The surface that the binder covers on its target, an AraC effector-binding domain-containing protein, combines aromatic side chains on strands with neighbouring helices and loops that carry both nonpolar and charged residues. The binder is a helical minibinder of 78 residues, and it meets this surface mainly through its fourth helix. All structures and binding outcomes here are computed predictions, not laboratory measurements.

Target sequence: MEYKIEIREIEPLCVAYMSYEGDVTKANRVFPKVFQSIHGKTNGAPFFNYLSMNPETKQGALELCVPTDEVPCTQDIEVKRMPRIKAVCVTHIGSYATLPLAYAAIDQYAVKHSLKISAPFREVFIKGPGMLFKGNPKKYITEIQFPILEEA

Starting binder sequence: MLTYEEGKKEVIKKLKEKKASPALSAMFLYVLGEASKRLDPERFSKAVRVLKRLIALNEDTPTDAFYVHLALKKVFNE

In silico complex, binder last:
Amino acid sequence: MEYKIEIREIEPLCVAYMSYEGDVTKANRVFPKVFQSIHGKTNGAPFFNYLSMNPETKQGALELCVPTDEVPCTQDIEVKRMPRIKAVCVTHIGSYATLPLAYAAIDQYAVKHSLKISAPFREVFIKGPGMLFKGNPKKYITEIQFPILEEA
Amino acid sequence: MLTYEEGKKEVIKKLKEKKASPALSAMFLYVLGEASKRLDPERFSKAVRVLKRLIALNEDTPTDAFYVHLALKKVFNE
Repeated sequence: MEYKIEIREIEPLCVAYMSYEGDVTKANRVFPKVFQSIHGKTNGAPFFNYLSMNPETKQGALELCVPTDEVPCTQDIEVKRMPRIKAVCVTHIGSYATLPLAYAAIDQYAVKHSLKISAPFREVFIKGPGMLFKGNPKKYITEIQFPILEEA
Repeated sequence: MLTYEEGKKEVIKKLKEKKASPALSAMFLYVLGEASKRLDPERFSKAVRVLKRLIALNEDTPTDAFYVHLALKKVFNE
């Protein structure tokens, strides 16, 4: 697979979000709660903000984020402004089954160009399954955004 | 220690048991080929065991994909 790696400035944005700690492979089960707390139009694609993950136990911490200016209607959902970041970005077209190849491409690019990339990083679901239907996974679009440590 | 053909047979068996999608199967078989090219026989055998575990645990979510990435990164860097 050939990936186009880009370095981009990502503008600040306001998000409604929920913190999730536990088995990160089950985080998708709570994402609908964040969407349900928003009354109105979202300002962009939803994303996971990965804080940490233990590869041995699958335990970790992430934030389930929906760009919006709306005030959430539940106590479990908070609002914050995500900072401006400079990031190494890749866009993956296809099912999540092949998404590890996109992560590998970013790692290879960072090593080749002596870039230090860091967590928290963002996994943006530009096109994914709908609420009722999975759709065609071959047409999913996922962007991965790893912040660059400027002092590297 | 496993040969490439023995490792491939084991991985294919696991993919069939999982009823893995064509995309998932292609990804893991590609990784197996890369492991065969880059790792000595002992590390290759360990990689096969890791691949079988990753196949069994995979639930086809984005977070599974990142977990797979981290595990594979360790295999190739160790």

Each candidate adds mutations to the parent sequence, the best binder so far. Residues belong to the binder unless identified as the target's.

Once alanines in place of Leu51 and Phe66 are in the sequence, predicted affinity is higher. Ala66 still touches target Tyr50 and Tyr103 but no longer reaches target Met53 and Phe121, while position 51 has no stable contact in either form. Met27 and Lys74 gain packing, so removing the ring may let the binder settle more closely, although neither mutation is tested alone. This candidate becomes the parent sequence.

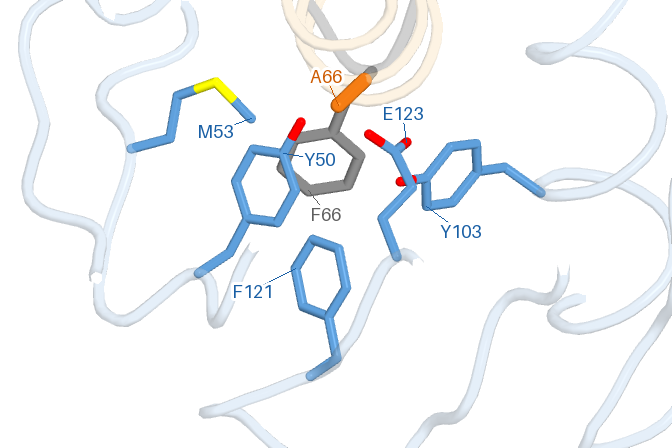
Alanine (orange) in place of Phe66 (gray), with target residues in blue, including Tyr50, Met53, Tyr103 and Phe121. Here and below, any dashes link polar atoms that lie close in one sampled model; only those that persist from model to model count as bonds in the text.

With glutamate in place of Thr61 and tryptophan in place of Thr63, computed binding comes out far weaker than for the parent sequence. Thr63 donates a hydrogen bond to the backbone of target Val24 and touches target Tyr50. Tryptophan gives up both, and its added packing against target Thr25 and Asn28 may not repay the loss. Glu61 only grazes the target.

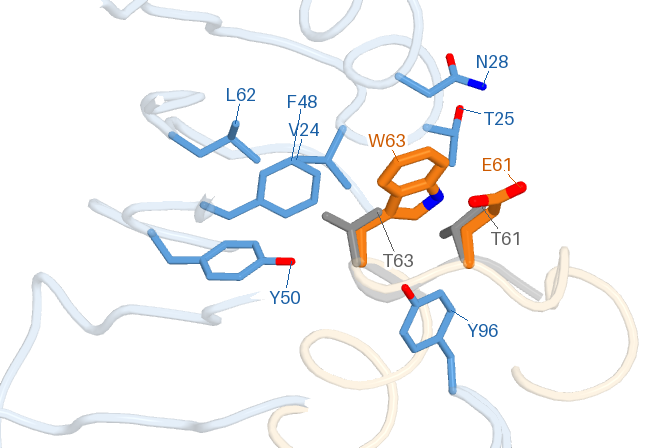
Tryptophan in place of Thr63 and glutamate in place of Thr61, near target Val24, Thr25, Asn28 and Tyr96.

Predicted affinity after putting tryptophan in place of Leu57 and tyrosine in place of Pro62 stands far below that of the parent sequence. Trp57 leans on target Lys58, and Tyr62 extends beyond proline's partners, target Tyr96 and Phe125, to target Asn28, Phe31 and Phe48. However, Thr63 loses its packing against target Val24 and Tyr50, suggesting that the larger ring displaces the start of the helix.

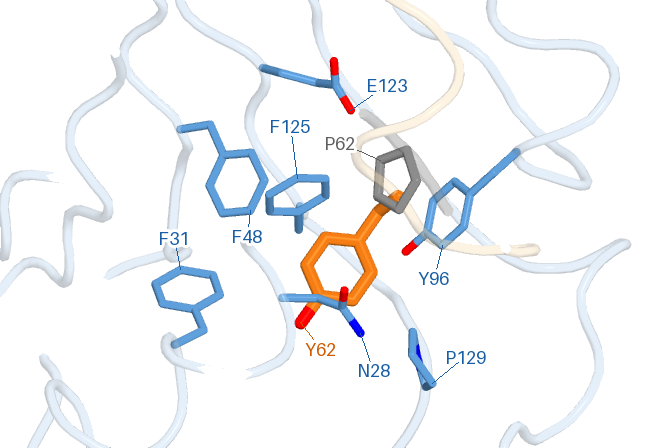
Tyrosine in place of Pro62, among target Asn28, Phe31, Phe48, Tyr96 and Phe125.

Versus the parent sequence, a candidate with phenylalanine in place of Ser21 and methionine in place of Ala66 is predicted to bind worse. Phe21 rests on target Ser95 and Ala97, and Met66 reaches target Met53 and Phe121. Meanwhile Tyr30 parts from target Leu101, and Thr63 again loses packing. Local gains appear to come at the expense of the fit elsewhere.

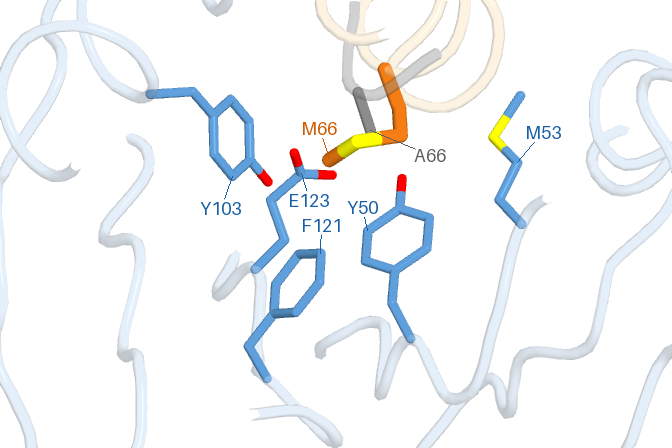
Methionine in place of Ala66, beside target Tyr50, Met53, Tyr103 and Phe121.

With phenylalanine in place of Ala66 and tyrosine in place of Lys73, the modelled interface becomes much weaker. No reliable bound structure emerges, so only the old contacts can guide an explanation. In the parent sequence Lys73 forms a salt bridge with target Asp107, which a neutral tyrosine cannot reproduce. The returning ring at position 66 may also contribute.

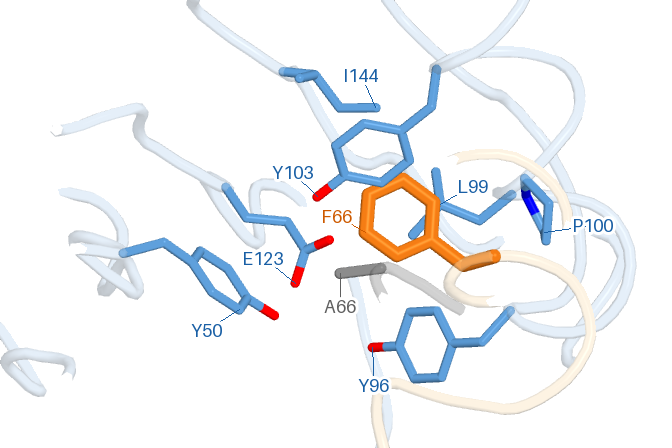
Phenylalanine in place of Ala66, overlaid on the parent's pose near target Tyr50, Leu99 and Tyr103.

Once histidine in place of Thr61, methionine in place of Pro62 and glycine in place of Lys73 are in the sequence, expected affinity is far lower. The binder's placement becomes uncertain. Methionine replaces a compact ring seated against target Tyr96 and Phe125, while glycine removes the charge facing target Asp107 and tends to destabilize helices. Either could matter, as could the change at the lightly contacting position 61.

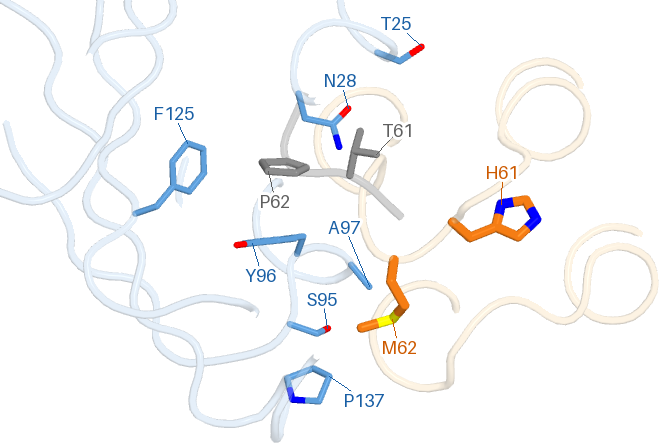
Methionine in place of Pro62 and histidine in place of Thr61, overlaid on the parent's pose near target Asn28, Tyr96 and Phe125.

With valine in place of Ala23 and tyrosine in place of Lys73, predicted binding comes out far weaker than for the parent sequence. The complex cannot be modelled with confidence. Losing the salt bridge to target Asp107 is again a plausible cause, although Ala23 skims target Ser95, Ala97 and Thr98, where a branched side chain may lack room.

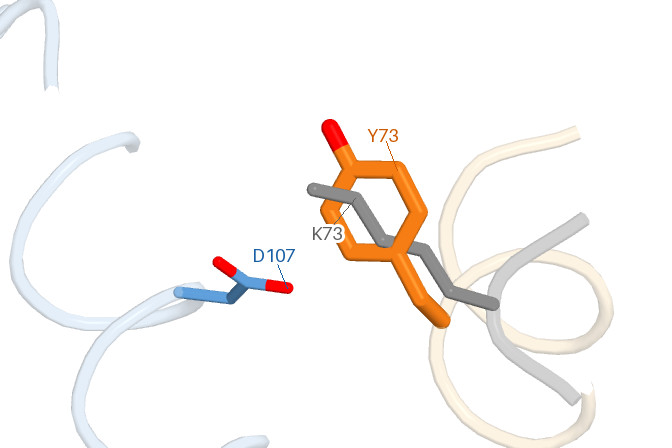
Tyrosine in place of Lys73, overlaid on the parent's pose opposite target Asp107.

Computed affinity after putting lysine in place of Arg53, alanine in place of Pro62 and arginine in place of Leu70 stands far below that of the parent sequence. The new contacts cannot be determined. Arg53 hardly meets the target, so suspicion falls more on removing the proline from its aromatic partners and on bringing a charge to where Leu70 covers the nonpolar target residues Met53 and Pro55.

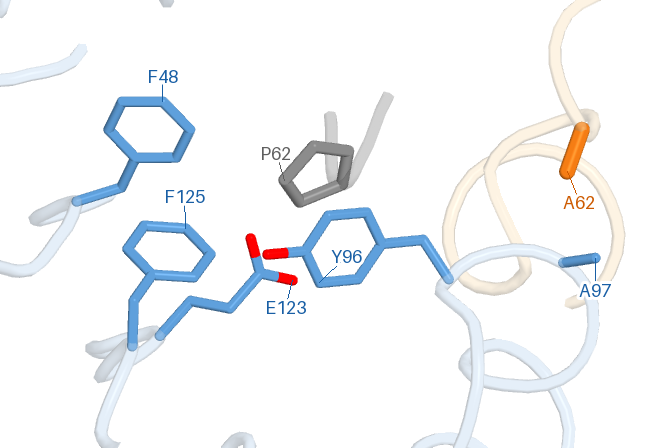
Alanine in place of Pro62, overlaid on the parent's pose near target Phe48, Tyr96 and Phe125.

Versus the parent sequence, a candidate with phenylalanine in place of Leu24, leucine in place of Ala65 and tyrosine in place of Lys73 is expected to bind far worse. It has no dependable bound arrangement. Leu24 already touches target Ala97, and Ala65 lies against target Leu99 and Pro100, so larger side chains may crowd that helix. The charge pairing with target Asp107 is also forfeited.

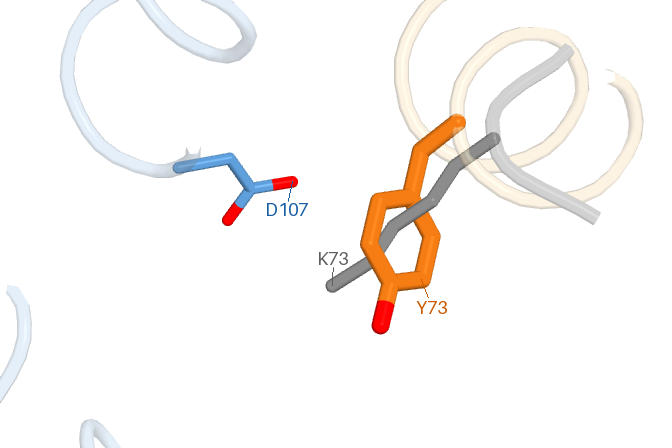
Tyrosine in place of Lys73, with target Asp107, shown on the parent's pose.

With isoleucines in place of Ala65 and Ala66 and histidine in place of Lys74, the predicted interface becomes much weaker. The binder's position is again unresolved. Isoleucine branches close to the backbone, which may be awkward where the alanines approach target Leu99, Pro100 and Tyr103. Histidine, being mostly neutral, is also a poor substitute in the salt bridge to target Glu56.

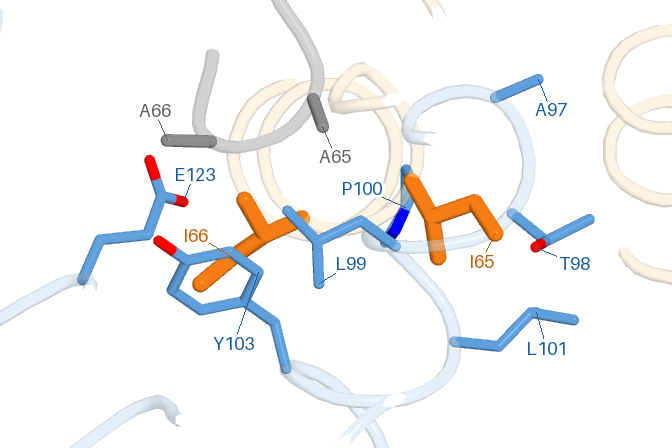
Isoleucines in place of Ala65 and Ala66, overlaid on the parent's pose near target Leu99, Pro100 and Tyr103.

Once glutamate in place of Leu57 and leucine in place of Ala66 are in the sequence, predicted affinity is higher. Where Leu57 only brushes target Lys58, Glu57 forms a salt bridge with it. Leu66 keeps contact with target Tyr50 and Tyr103 and adds target Met53 and Phe121. Phenylalanine and methionine reach the same residues, so any advantage of leucine presumably lies in its shape, and the gain may instead come from Glu57. Both mutations enter the parent sequence.

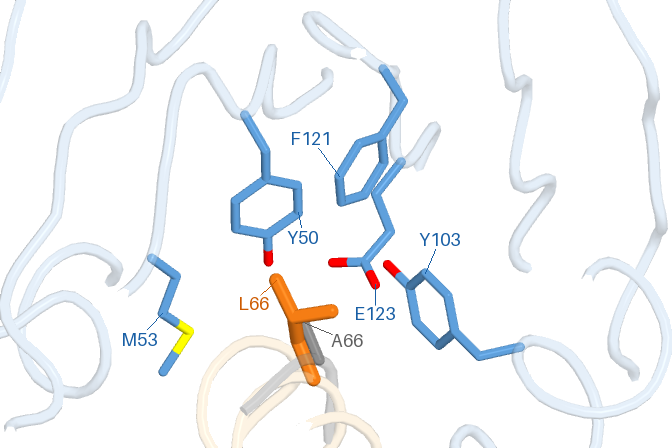
Leucine in place of Ala66, among target Tyr50, Met53, Tyr103 and Phe121.

With histidine in place of Thr61 and tryptophan in place of Leu66, modelled binding comes out far weaker than for the new parent sequence. His61 adds a hydrogen bond to target Asn28, and Trp66 retains leucine's partners while reaching target Ser52. The salt bridge to target Lys58 passes from Glu57 to Asp64. The bulky indole may shift the helix, but the contacts do not explain so large a decline.

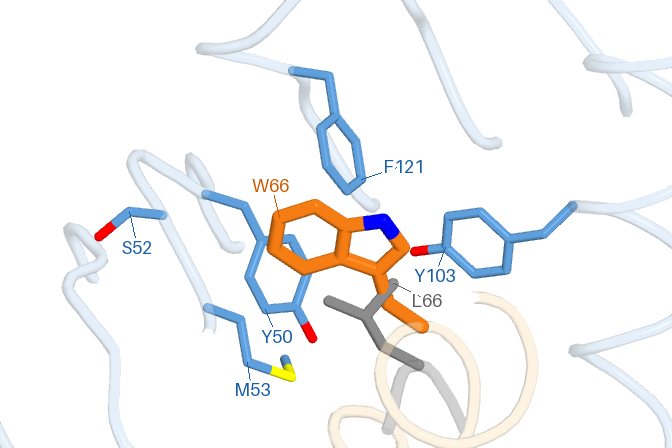
Tryptophan in place of Leu66, beside target Tyr50, Ser52, Met53, Tyr103 and Phe121.

Expected affinity after putting valines in place of Pro62 and Ala65 stands far below that of the parent sequence. No trustworthy complex results. In the parent, Pro62 nestles against target Asn28, Tyr96 and Phe125, and Ala65 against target Leu99 and Pro100. Branched valines may fit these close contacts poorly and may also disturb the first turn of the helix.

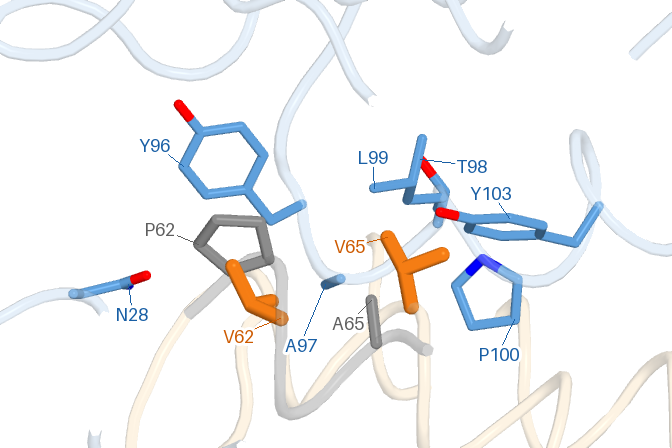
Valines in place of Pro62 and Ala65, overlaid on the parent's pose near target Asn28, Tyr96, Leu99 and Pro100.

Versus the parent sequence, a candidate with arginines in place of Ala23 and Lys73 is predicted to bind far worse. Its bound geometry is uncertain. Arg73 preserves the positive charge that pairs with target Asp107, so charge alone is not enough to judge the candidate. Either lysine's particular shape matters, or Arg23 is too large for a position close to target Ser95, Ala97 and Thr98.

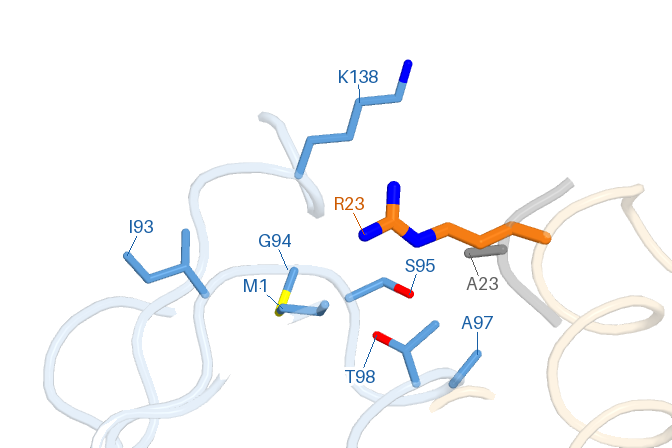
Arginine in place of Ala23, near target Ser95, Ala97 and Thr98.

With lysine in place of Glu59 and valine in place of Leu70, the computed interface becomes neither appreciably stronger nor weaker. Position 59 loses its salt bridge to target Lys26, and the shorter Val70 touches target Pro55 but not target Met53. New contacts from Tyr67 and Lys74 to target Pro55 may compensate. The parent sequence is retained.

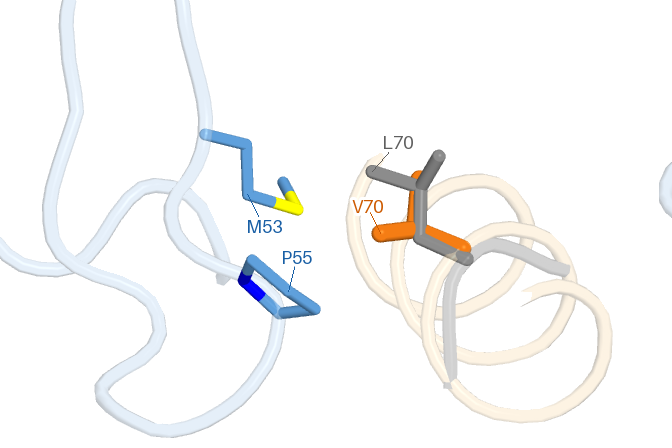
Valine in place of Leu70, beside target Met53 and Pro55.

Once glutamate in place of Ala26, proline in place of Thr63 and glutamine in place of Asp64 are in the sequence, predicted affinity is higher. Pro63 gives up threonine's hydrogen bonds to the backbone of target Val24 and Thr25, but still rests against both and against target Phe48, and it exchanges target Tyr50 for target Asn28. Proline suits the first turn of a helix and may stiffen it. Glu26 has no lasting contact and Gln64 only grazes target Thr25, though either could help indirectly. All three mutations enter the parent sequence.

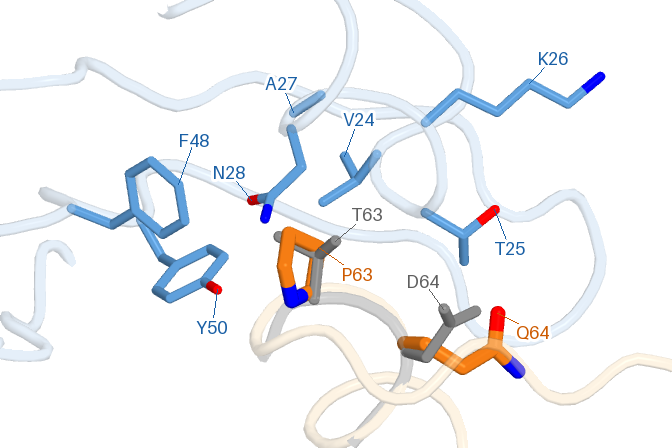
Proline in place of Thr63 and glutamine in place of Asp64, near target Val24, Thr25, Asn28 and Phe48.

With asparagine in place of Tyr67 and tryptophan in place of Val68, predicted binding comes out far weaker than for the parent sequence. Tyr67 spans target Thr25, Met53, Pro55 and Lys58, whereas the small, polar asparagine reaches only the first two. Trp68 adds target Ala97 to its contact with target Pro100, which apparently fails to compensate and may itself cause crowding.

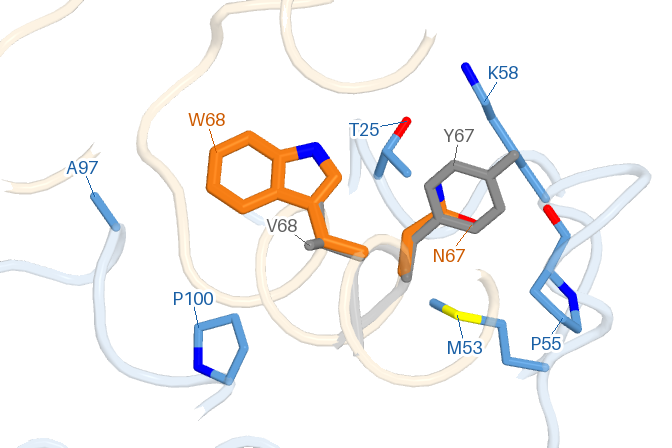
Asparagine in place of Tyr67 and tryptophan in place of Val68, near target Met53, Pro55, Lys58 and Pro100.

Modelled affinity after putting valine in place of His69 and histidine in place of Lys74 stands far below that of the parent sequence. Val69 still touches target Pro100 and Tyr103 but loses target Ala104 and the hydrogen bond to target Asp107. His74 packs against target Pro55 and Glu56, with a hydrogen bond replacing the salt bridge to the latter. Poorer pairing with both acidic residues is a likely cause.

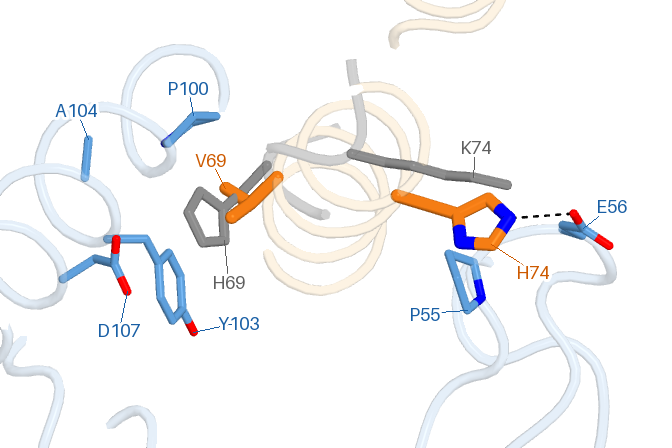
Valine in place of His69 and histidine in place of Lys74, near target Glu56, Pro100, Tyr103 and Asp107.

The best design overall differs from the start by Glu26, Ala51, Glu57, Pro63, Gln64 and Leu66. It is predicted to bind far better than the starting binder, and its interface is modelled with confidence.

Final binder sequence: MLTYEEGKKEVIKKLKEKKASPALSEMFLYVLGEASKRLDPERFSKAVRVAKRLIAENEDTPPQALYVHLALKKVFNE

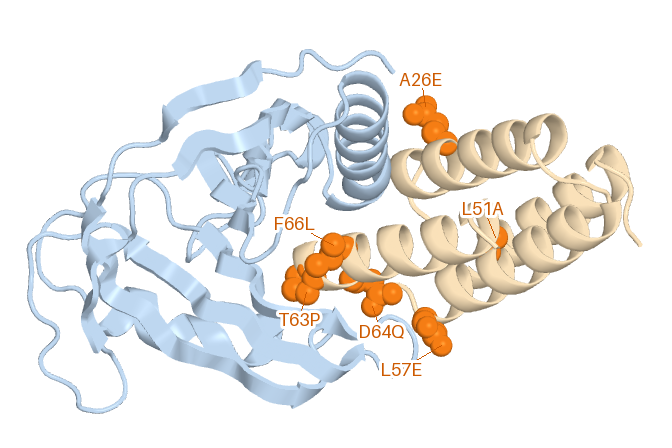
The whole final complex, with the target pale blue, the binder pale orange and side chains that differ from the start as orange spheres.

The predictions favor a fourth helix that presents compact nonpolar side chains to the target's aromatic surface. Pro62 and Pro63 together cover target Val24, Phe48, Tyr96 and Phe125, a small Ala65 fits against target Leu99 and Pro100, and a medium-sized Leu66 meets target Tyr50, Met53, Tyr103 and Phe121. A broad aromatic ring is favored at position 67, across target Met53 and Pro55. Val68 and Leu70 extend this nonpolar face, as do Leu24, Met27 and Tyr30 from the second helix.

Around that core, the predictions favor complementary polar groups: His69 and Lys73 toward target Asp107, Lys74 toward target Glu56, and Glu57 toward target Lys58. Positions 59 and 70 appear to allow some variation. Because the mutations are made in groups, the warnings are inferences, but the predictions argue against replacing Pro62, enlarging Ala23 or Ala65, placing tryptophan at 63 or 66, shrinking Tyr67, or removing the partners of the target's acidic residues.